User: What surface does this minibinder cover on its target, the IrrE N-terminal-like domain-containing protein from the Terrabacteria group?

Target: MNILNMLKGIITQKELLNYCNASIVYEHLPIMINGYVFNYDNVNFIIVNKNLSYYKKKKTILHELAHIELNQLNQADEDLFAFHIQEYEDEADKYLNLIYETIKLEKDIKI

Starting binder: MTLLLPEPPRLGGRPVRVVVRVSVSDDADFDPEAFERDYRSGKYPALARLFRRIQERVYRRFFQ

Predicted starting complex, target first:
């Protein structure tokens, strides 16, 4: 919901980060890693690969915010294999696609 | 991919477990399952040290 509000211009990115209790940090990471997110002491840190293009950095930030909004940083799950990781990635992708489609429909209706 | 980071310096003696979700390349030739297996087996010690260094720096910046 808050990601949708930010993309609609209802809230700023700074306000979205505050709602998510999140901070963005840019670091040089290997090319195979776009970024990562972790929760520490109730703060969500979004680490973005500094070497990415502007577009890829923004896409990465939105992807990590989707994980936060979907509560996918819960560490009680003992399955650490890609199947579990892929399912969360698919859920985040579906959530973002739904948000983008919602914005598109609202524009078409207003026109 | 879920990774365990080393424990940061304690605040008030409380240990905190930190789990990392890593967003990896979606390049068709990249195999994230093989990467995770190799990481866990110790084939990426420089990357592991990098993660620890980033965590320690973030901790110092935002909590000290």
């Amino acid at each position: 919901m808050n990601i949708l509000n930010m993309l609609k211009g209802i809230i700023t990115q700074k306000e979205l980060l505050n709602y998510c209790n999140a901070s963005i940090v840019y670091e040089h990471l290997p090319i195979m890693i776009n970024g990562y997110v972790f929760n520490y002491d109730n703060v969500n840190f979004i680490i973005v690969n500094k070497n990415l293009s502007y577009y890829k950095k923004k896409k990465t930030i939105l992807h990590e915010l989707a994980h936060i909004e979907l509560n996918q940083l819960n560490q009680a799950d003992e399955d650490l294999f890609a199947f579990h990781i892929q399912e969360y990635e698919d859920e985040a992708d579906k959530y973002l696609n739904l948000i983008y489609e919602t914005i598109k429909l609202e524009k078409d209706i207003k026109i | 991919m879920t990774l365990l980071l080393p424990e940061p310096p304690r605040l008030g003696g409380r240990p905190v477990r930190v789990v990392v979700r890593v967003s990896v390349s979606d390049d068709a030739d990249f195999d994230p399952e093989a990467f995770e297996r190799d990481y866990r087996s110790g084939k990426y010690p420089a990357l592991a040290r990098l993660f620890r260094r980033i965590q320690e720096r973030v901790y110092r910046r935002f909590f000290q």

Model: It covers the edge and largely hydrophobic face of a sheet. A binder strand pairs with target N34, G35 and V37, while the binder's second helix lies across target Y36, F45 and I47. All structures and effects on binding described here are computed, not measured.

User: The first step changes binder R to H at position 21 and S to L at position 25. What happens?

Model: Strand residue R21 bonds to the backbone of target V37, and loop residue S25 to that of target M32. Predicted affinity is about the same, so the start remains the parent, the best design so far. H21 meets target H63 and H67, and L25 target I31 and M32, perhaps offsetting the lost backbone bonds.

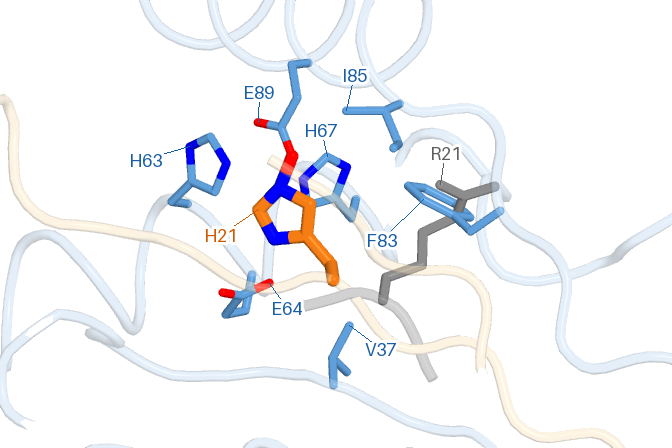
R (gray) to H (orange) at position 21, with target residues including H63 and H67 in blue. Each close-up shows one of several predicted models, with close polar atoms joined by dashes; the text counts only contacts that most of the models share.

User: What about E to R at position 36 with F to V at position 63?

Model: In the binder's helices, E36 has no steady partner, while F63 rests against target Y40, D41 and F45. Predicted affinity hardly moves, and the parent stays. R36 finds no partner and V63 only grazes target Y40, suggesting the ring is dispensable here.

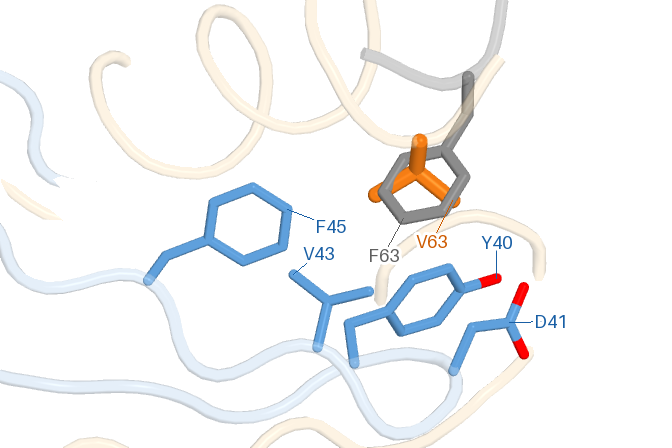
F to V at position 63, beside target Y40, D41 and F45.

User: And V to R at position 19?

Model: This strand valine only brushes target V37, F38, N39 and Q75. Predicted affinity is higher, making this the parent. R19 pairs with the backbone of target N39 and bonds to the backbone of target L73, N74 and Q75. A polar side chain probably suits this loop.

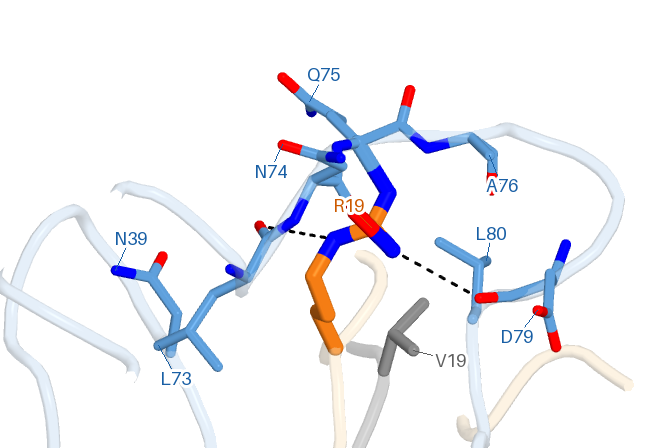
V to R at position 19, near target N39, L73 and Q75.

User: L to W at position 47?

Model: From the second helix, L47 nestles against target P30 and I33. The substitution lowers predicted affinity. No reliable bound arrangement emerges, so crowding by the large ring is only a guess.

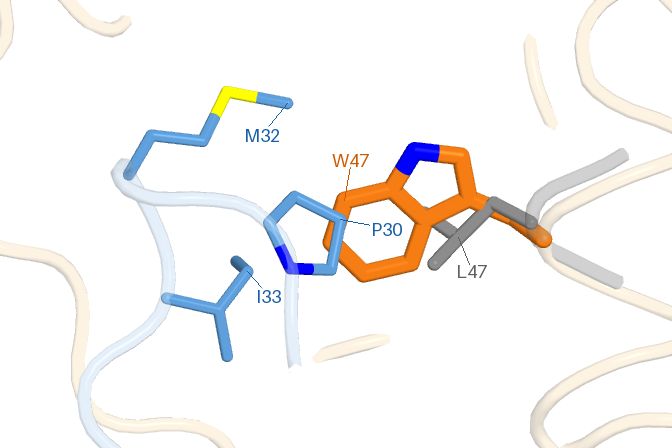
L to W at position 47, with target P30, M32 and I33.

User: What does R to F at position 19 do?

Model: R19 holds target N39 and the L73 to Q75 stretch through hydrogen bonds. Predicted affinity comes out lower. F19 touches only target L73, and its inability to replace arginine's side-chain bonds may explain the drop.

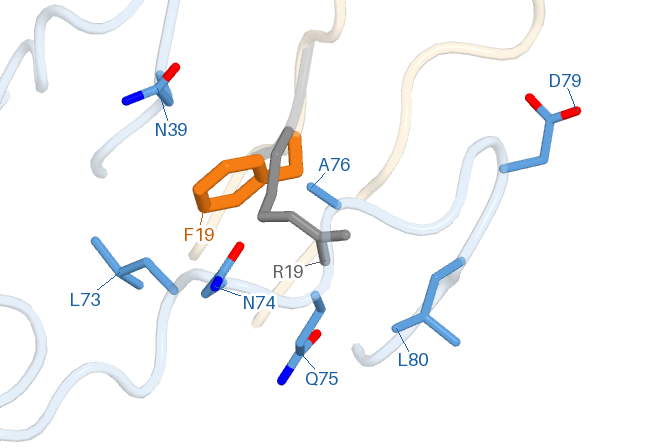
R to F at position 19, near target L73, N74 and Q75.

User: L to Q at position 5?

Model: This loop leucine has no lasting target contact. Predicted affinity is essentially unchanged, and the substitution is not kept. Q5 just skims target D79, apparently adding little.

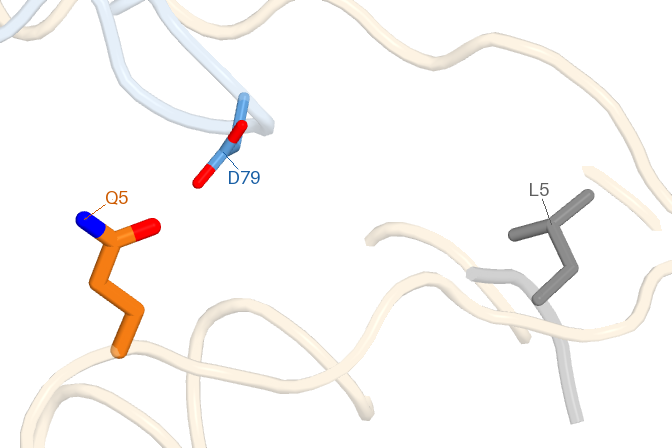
L to Q at position 5 near target D79, with the old binder overlaid on the new pose.

User: How about F to L at position 51?

Model: F51, in the second helix, sits among target I33, Y36 and F81. Predicted affinity is lower with leucine. Of those partners it retains only Y36, so it probably underfills this hydrophobic patch.

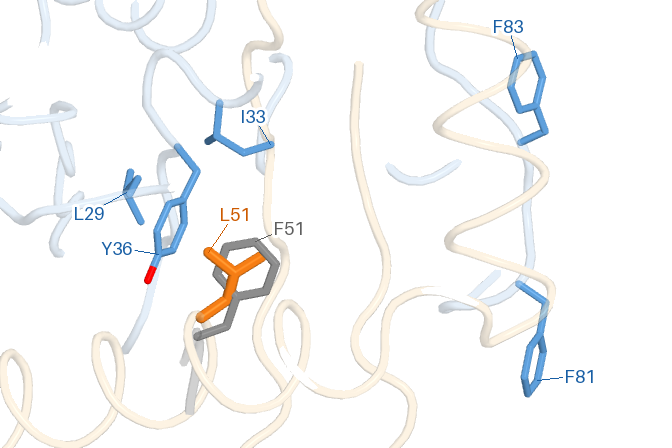
F to L at position 51, among target I33, Y36 and F81.

User: And L to M at position 47?

Model: The parent's leucine lies against target P30 and I33. This step gives lower predicted affinity. M47 keeps both and adds target M32, although binder R17 loses target L80. The local contacts do not explain the decline.

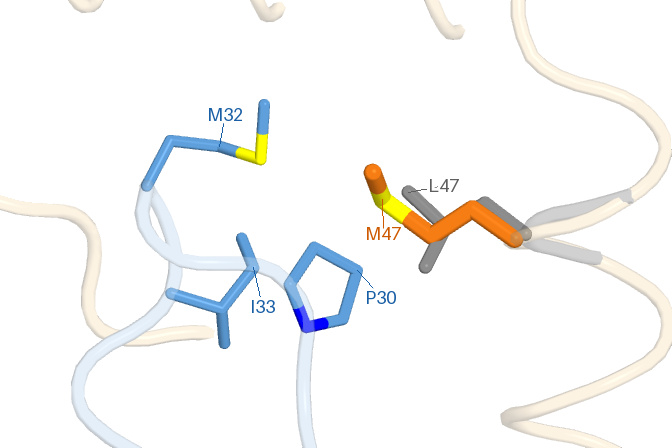
L to M at position 47, beside target P30, M32 and I33.

User: V to F at position 24?

Model: V24, on the pairing strand, makes only glancing contact with target M32, I33 and N34. Predicted affinity is higher, and this becomes the parent. F24 reaches target I33, F83 and H84, likely filling space that valine leaves open.

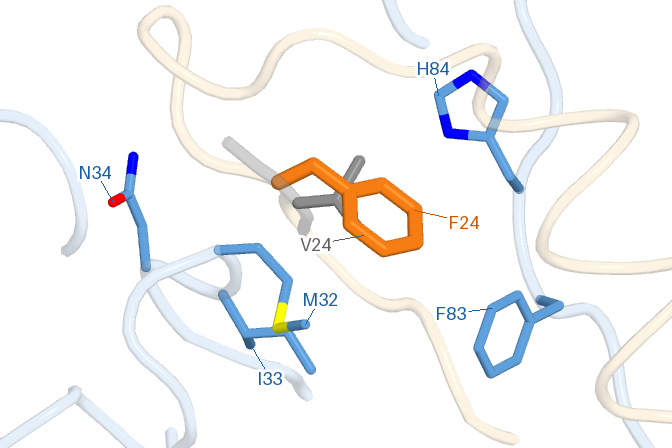
V to F at position 24, with target I33, F83 and H84.

User: What does F to L at position 51 do in this parent?

Model: Here F51 contacts target I33, Y36 and F83. Predicted affinity is far lower. Leucine again keeps only target Y36, and binder V22 loses its hold on target F83, suggesting the ring also supports neighboring contacts.

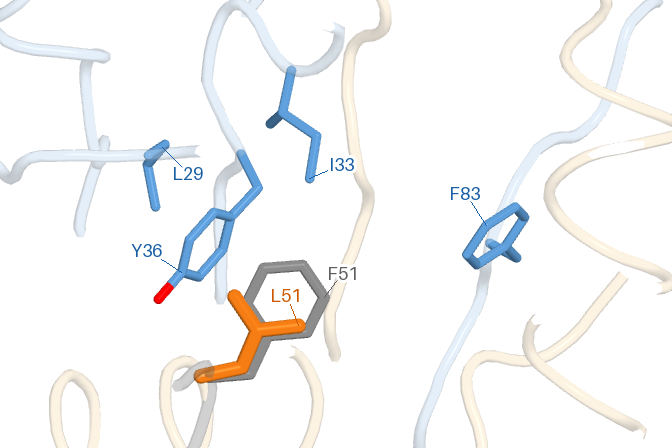
F to L at position 51, among target I33, Y36 and F83.

User: F to Y at position 35?

Model: In the first helix, F35 leans on target F83. The substitution sharply lowers predicted affinity. Y35 loses that contact and merely grazes target M32; its added hydroxyl may be hard to accommodate in nonpolar surroundings.

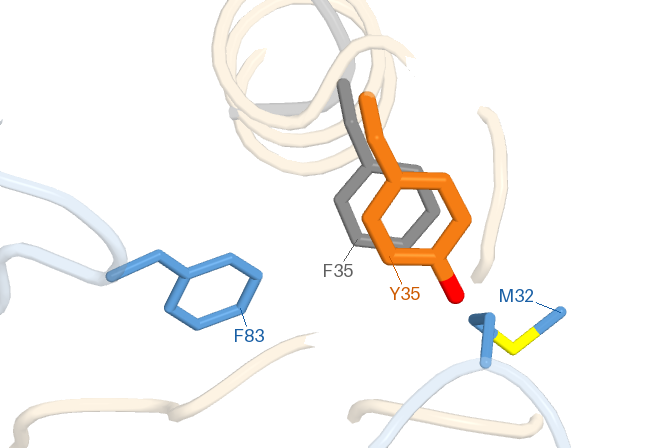
F to Y at position 35, near target M32 and F83.

User: And V to Y at position 58?

Model: V58, on the second helix, fits against target V25, F38 and F45. Predicted affinity is much lower. Y58 gains a hydrogen bond to target E27 but loses target F38, so it is probably too bulky for valine's niche.

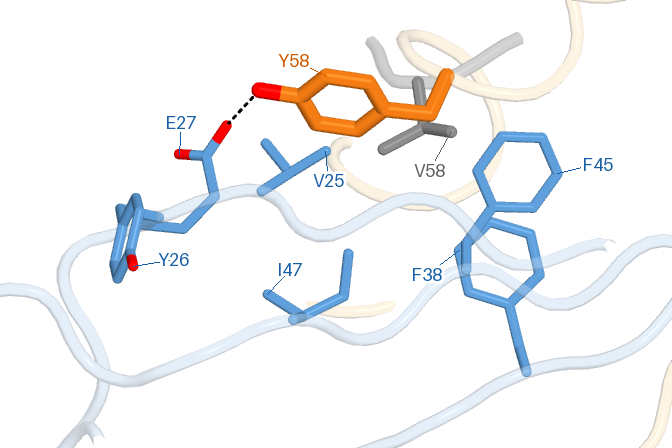
V to Y at position 58, with target V25, E27, F38 and F45.

User: What about V to I at position 18 with Q to I at position 55?

Model: Loop residue V18 and helix residue Q55 both touch target F38. Predicted affinity is higher, and both substitutions pass into the parent. The isoleucines keep that partner, plausibly burying it better, while binder T2 and L3 gain target F83 and A82, respectively. Neither substitution can be credited alone.

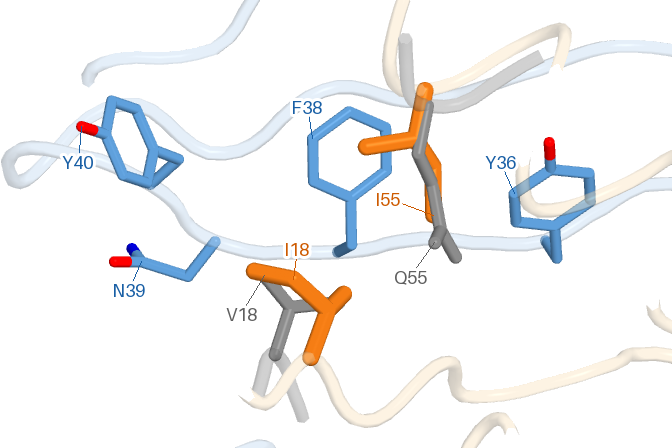
V to I at position 18 and Q to I at position 55, around target F38.

User: R to Q at position 21 with Y to L at position 39?

Model: R21 forms salt bridges with target E64 and E89, and Y39, in the first helix, contacts target F81. Predicted affinity falls far below the parent's. Q21 hydrogen-bonds to target E89 without the salt bridges, and L39 shifts to target F83. Lost charge pairing, lost aromatic packing or both could be responsible.

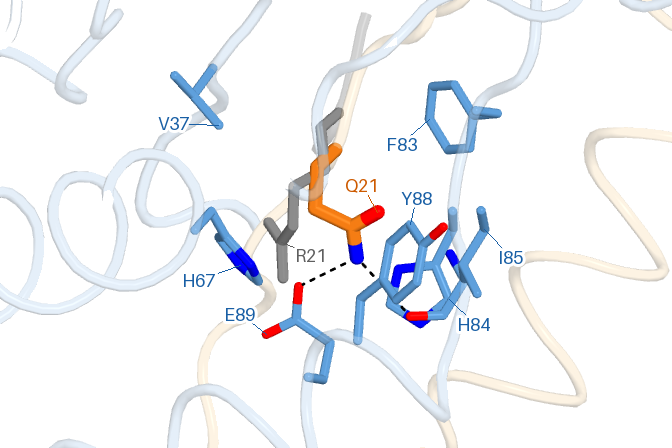
R to Q at position 21, near target V37, H67 and E89.

User: F to Q at position 51?

Model: F51 lies against target I33 and Y36. Glutamine leaves predicted affinity far lower. It keeps only target Y36, as leucine does, which again suggests this patch needs a large nonpolar side chain.

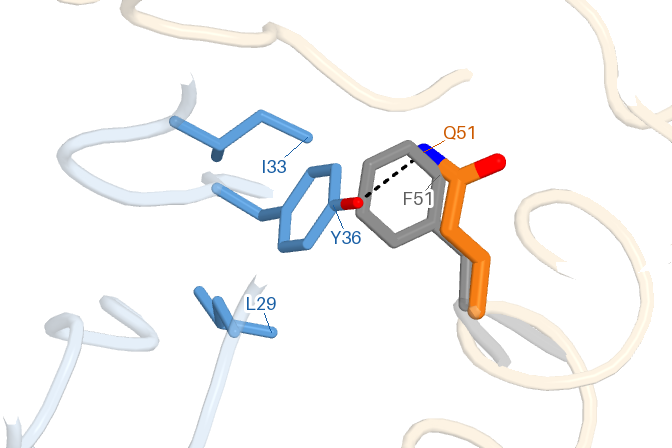
F to Q at position 51, with target L29, I33 and Y36.

User: How does I to A at position 18 fare?

Model: I18 covers part of target F38. Predicted affinity is much lower after this step. A18 scarcely reaches target F38 and N39, and the binder's first strand loses backbone bonds to target F81 and F83. A methyl group seems too small here.

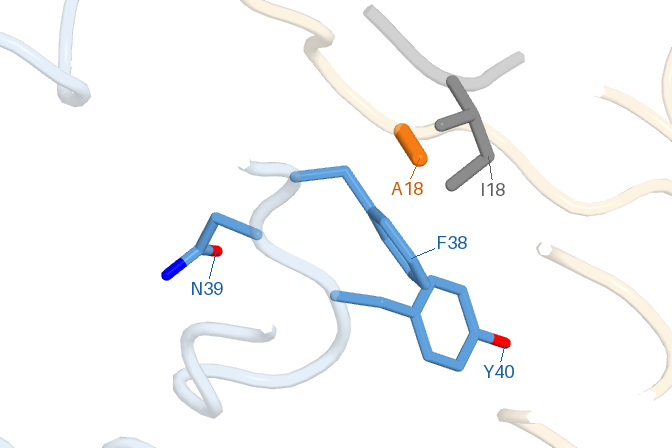
I to A at position 18, beside target F38, N39 and Y40.

User: R to N at position 19 with V to L at position 20?

Model: R19 now bonds to the backbone of target D77 and E78, while its strand neighbor V20 touches target Y36. Predicted affinity stays about level, so the parent stands. L20 keeps its contact, but N19 only brushes target V37 and F38. Arginine's bonds may be dispensable in this parent, or leucine may compensate.

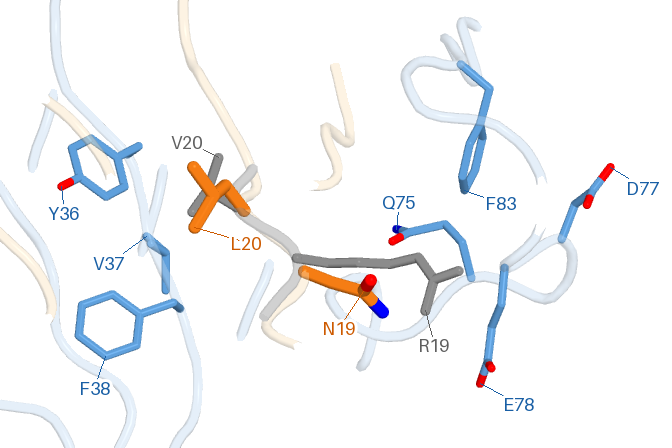
R to N at position 19 and V to L at position 20, near target Y36, D77 and E78.

User: M to Q at position 1?

Model: At the tip of the first strand, M1 lightly touches target F83 and H84. Predicted affinity is lower. Q1 has no stable partner, and binder T2 and L4 lose backbone bonds to target F83 and F81, possibly because the strand frays.

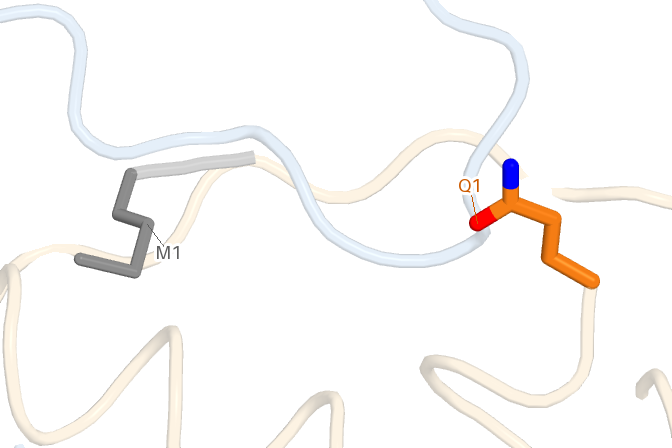
M to Q at position 1, with the old binder overlaid on the new pose.

User: And Y to N at position 39?

Model: Y39 rests on target F81. The result is lower predicted affinity. N39 makes no steady target contact, and binder T2 and L3 lose target F83 and A82. The ring may help hold that target loop against the binder.

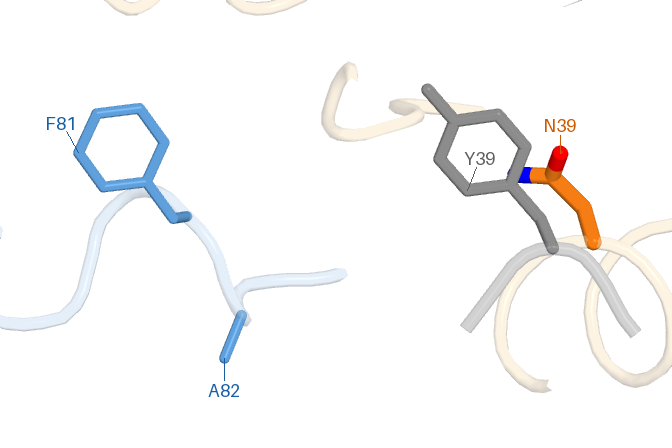
Y to N at position 39, near target F81 and A82.

User: Which design comes out best?

Model: The one carrying V to I at position 18, V to R at position 19, V to F at position 24 and Q to I at position 55. Its predicted affinity is far higher than the start's, and its interface is modelled with confidence.

Final binder: MTLLLPEPPRLGGRPVRIRVRVSFSDDADFDPEAFERDYRSGKYPALARLFRRIIERVYRRFFQ

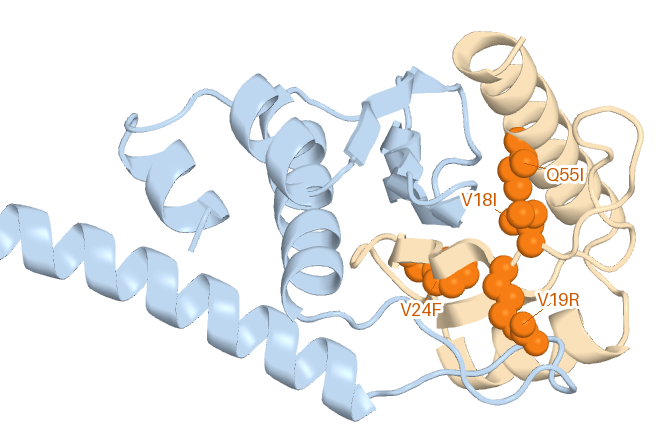
The final complex, with the target pale blue, the binder pale orange and the changed side chains as orange spheres.

User: What does this target want from a binder?

Model: The predictions favor a strand paired with the target's sheet edge through binder positions 21 and 23, with R21 facing target E64 and E89, although the need for that charge is never isolated. A polar residue appears to suit position 19. Binder T2 and L4 add backbone pairing with target F81 and F83.

Around these strands, the predictions favor closely fitted hydrophobic side chains: phenylalanines at 24 and 51 against target I33, isoleucines at 18 and 55 around target F38, leucine at 47 by target P30, and compact valine at 58. Binder F35 and Y39 are also worth keeping.

They disfavor alanine at 18, phenylalanine at 19, leucine or glutamine at 51, tyrosine at 35 or 58, tryptophan or methionine at 47, asparagine at 39 and glutamine at 1.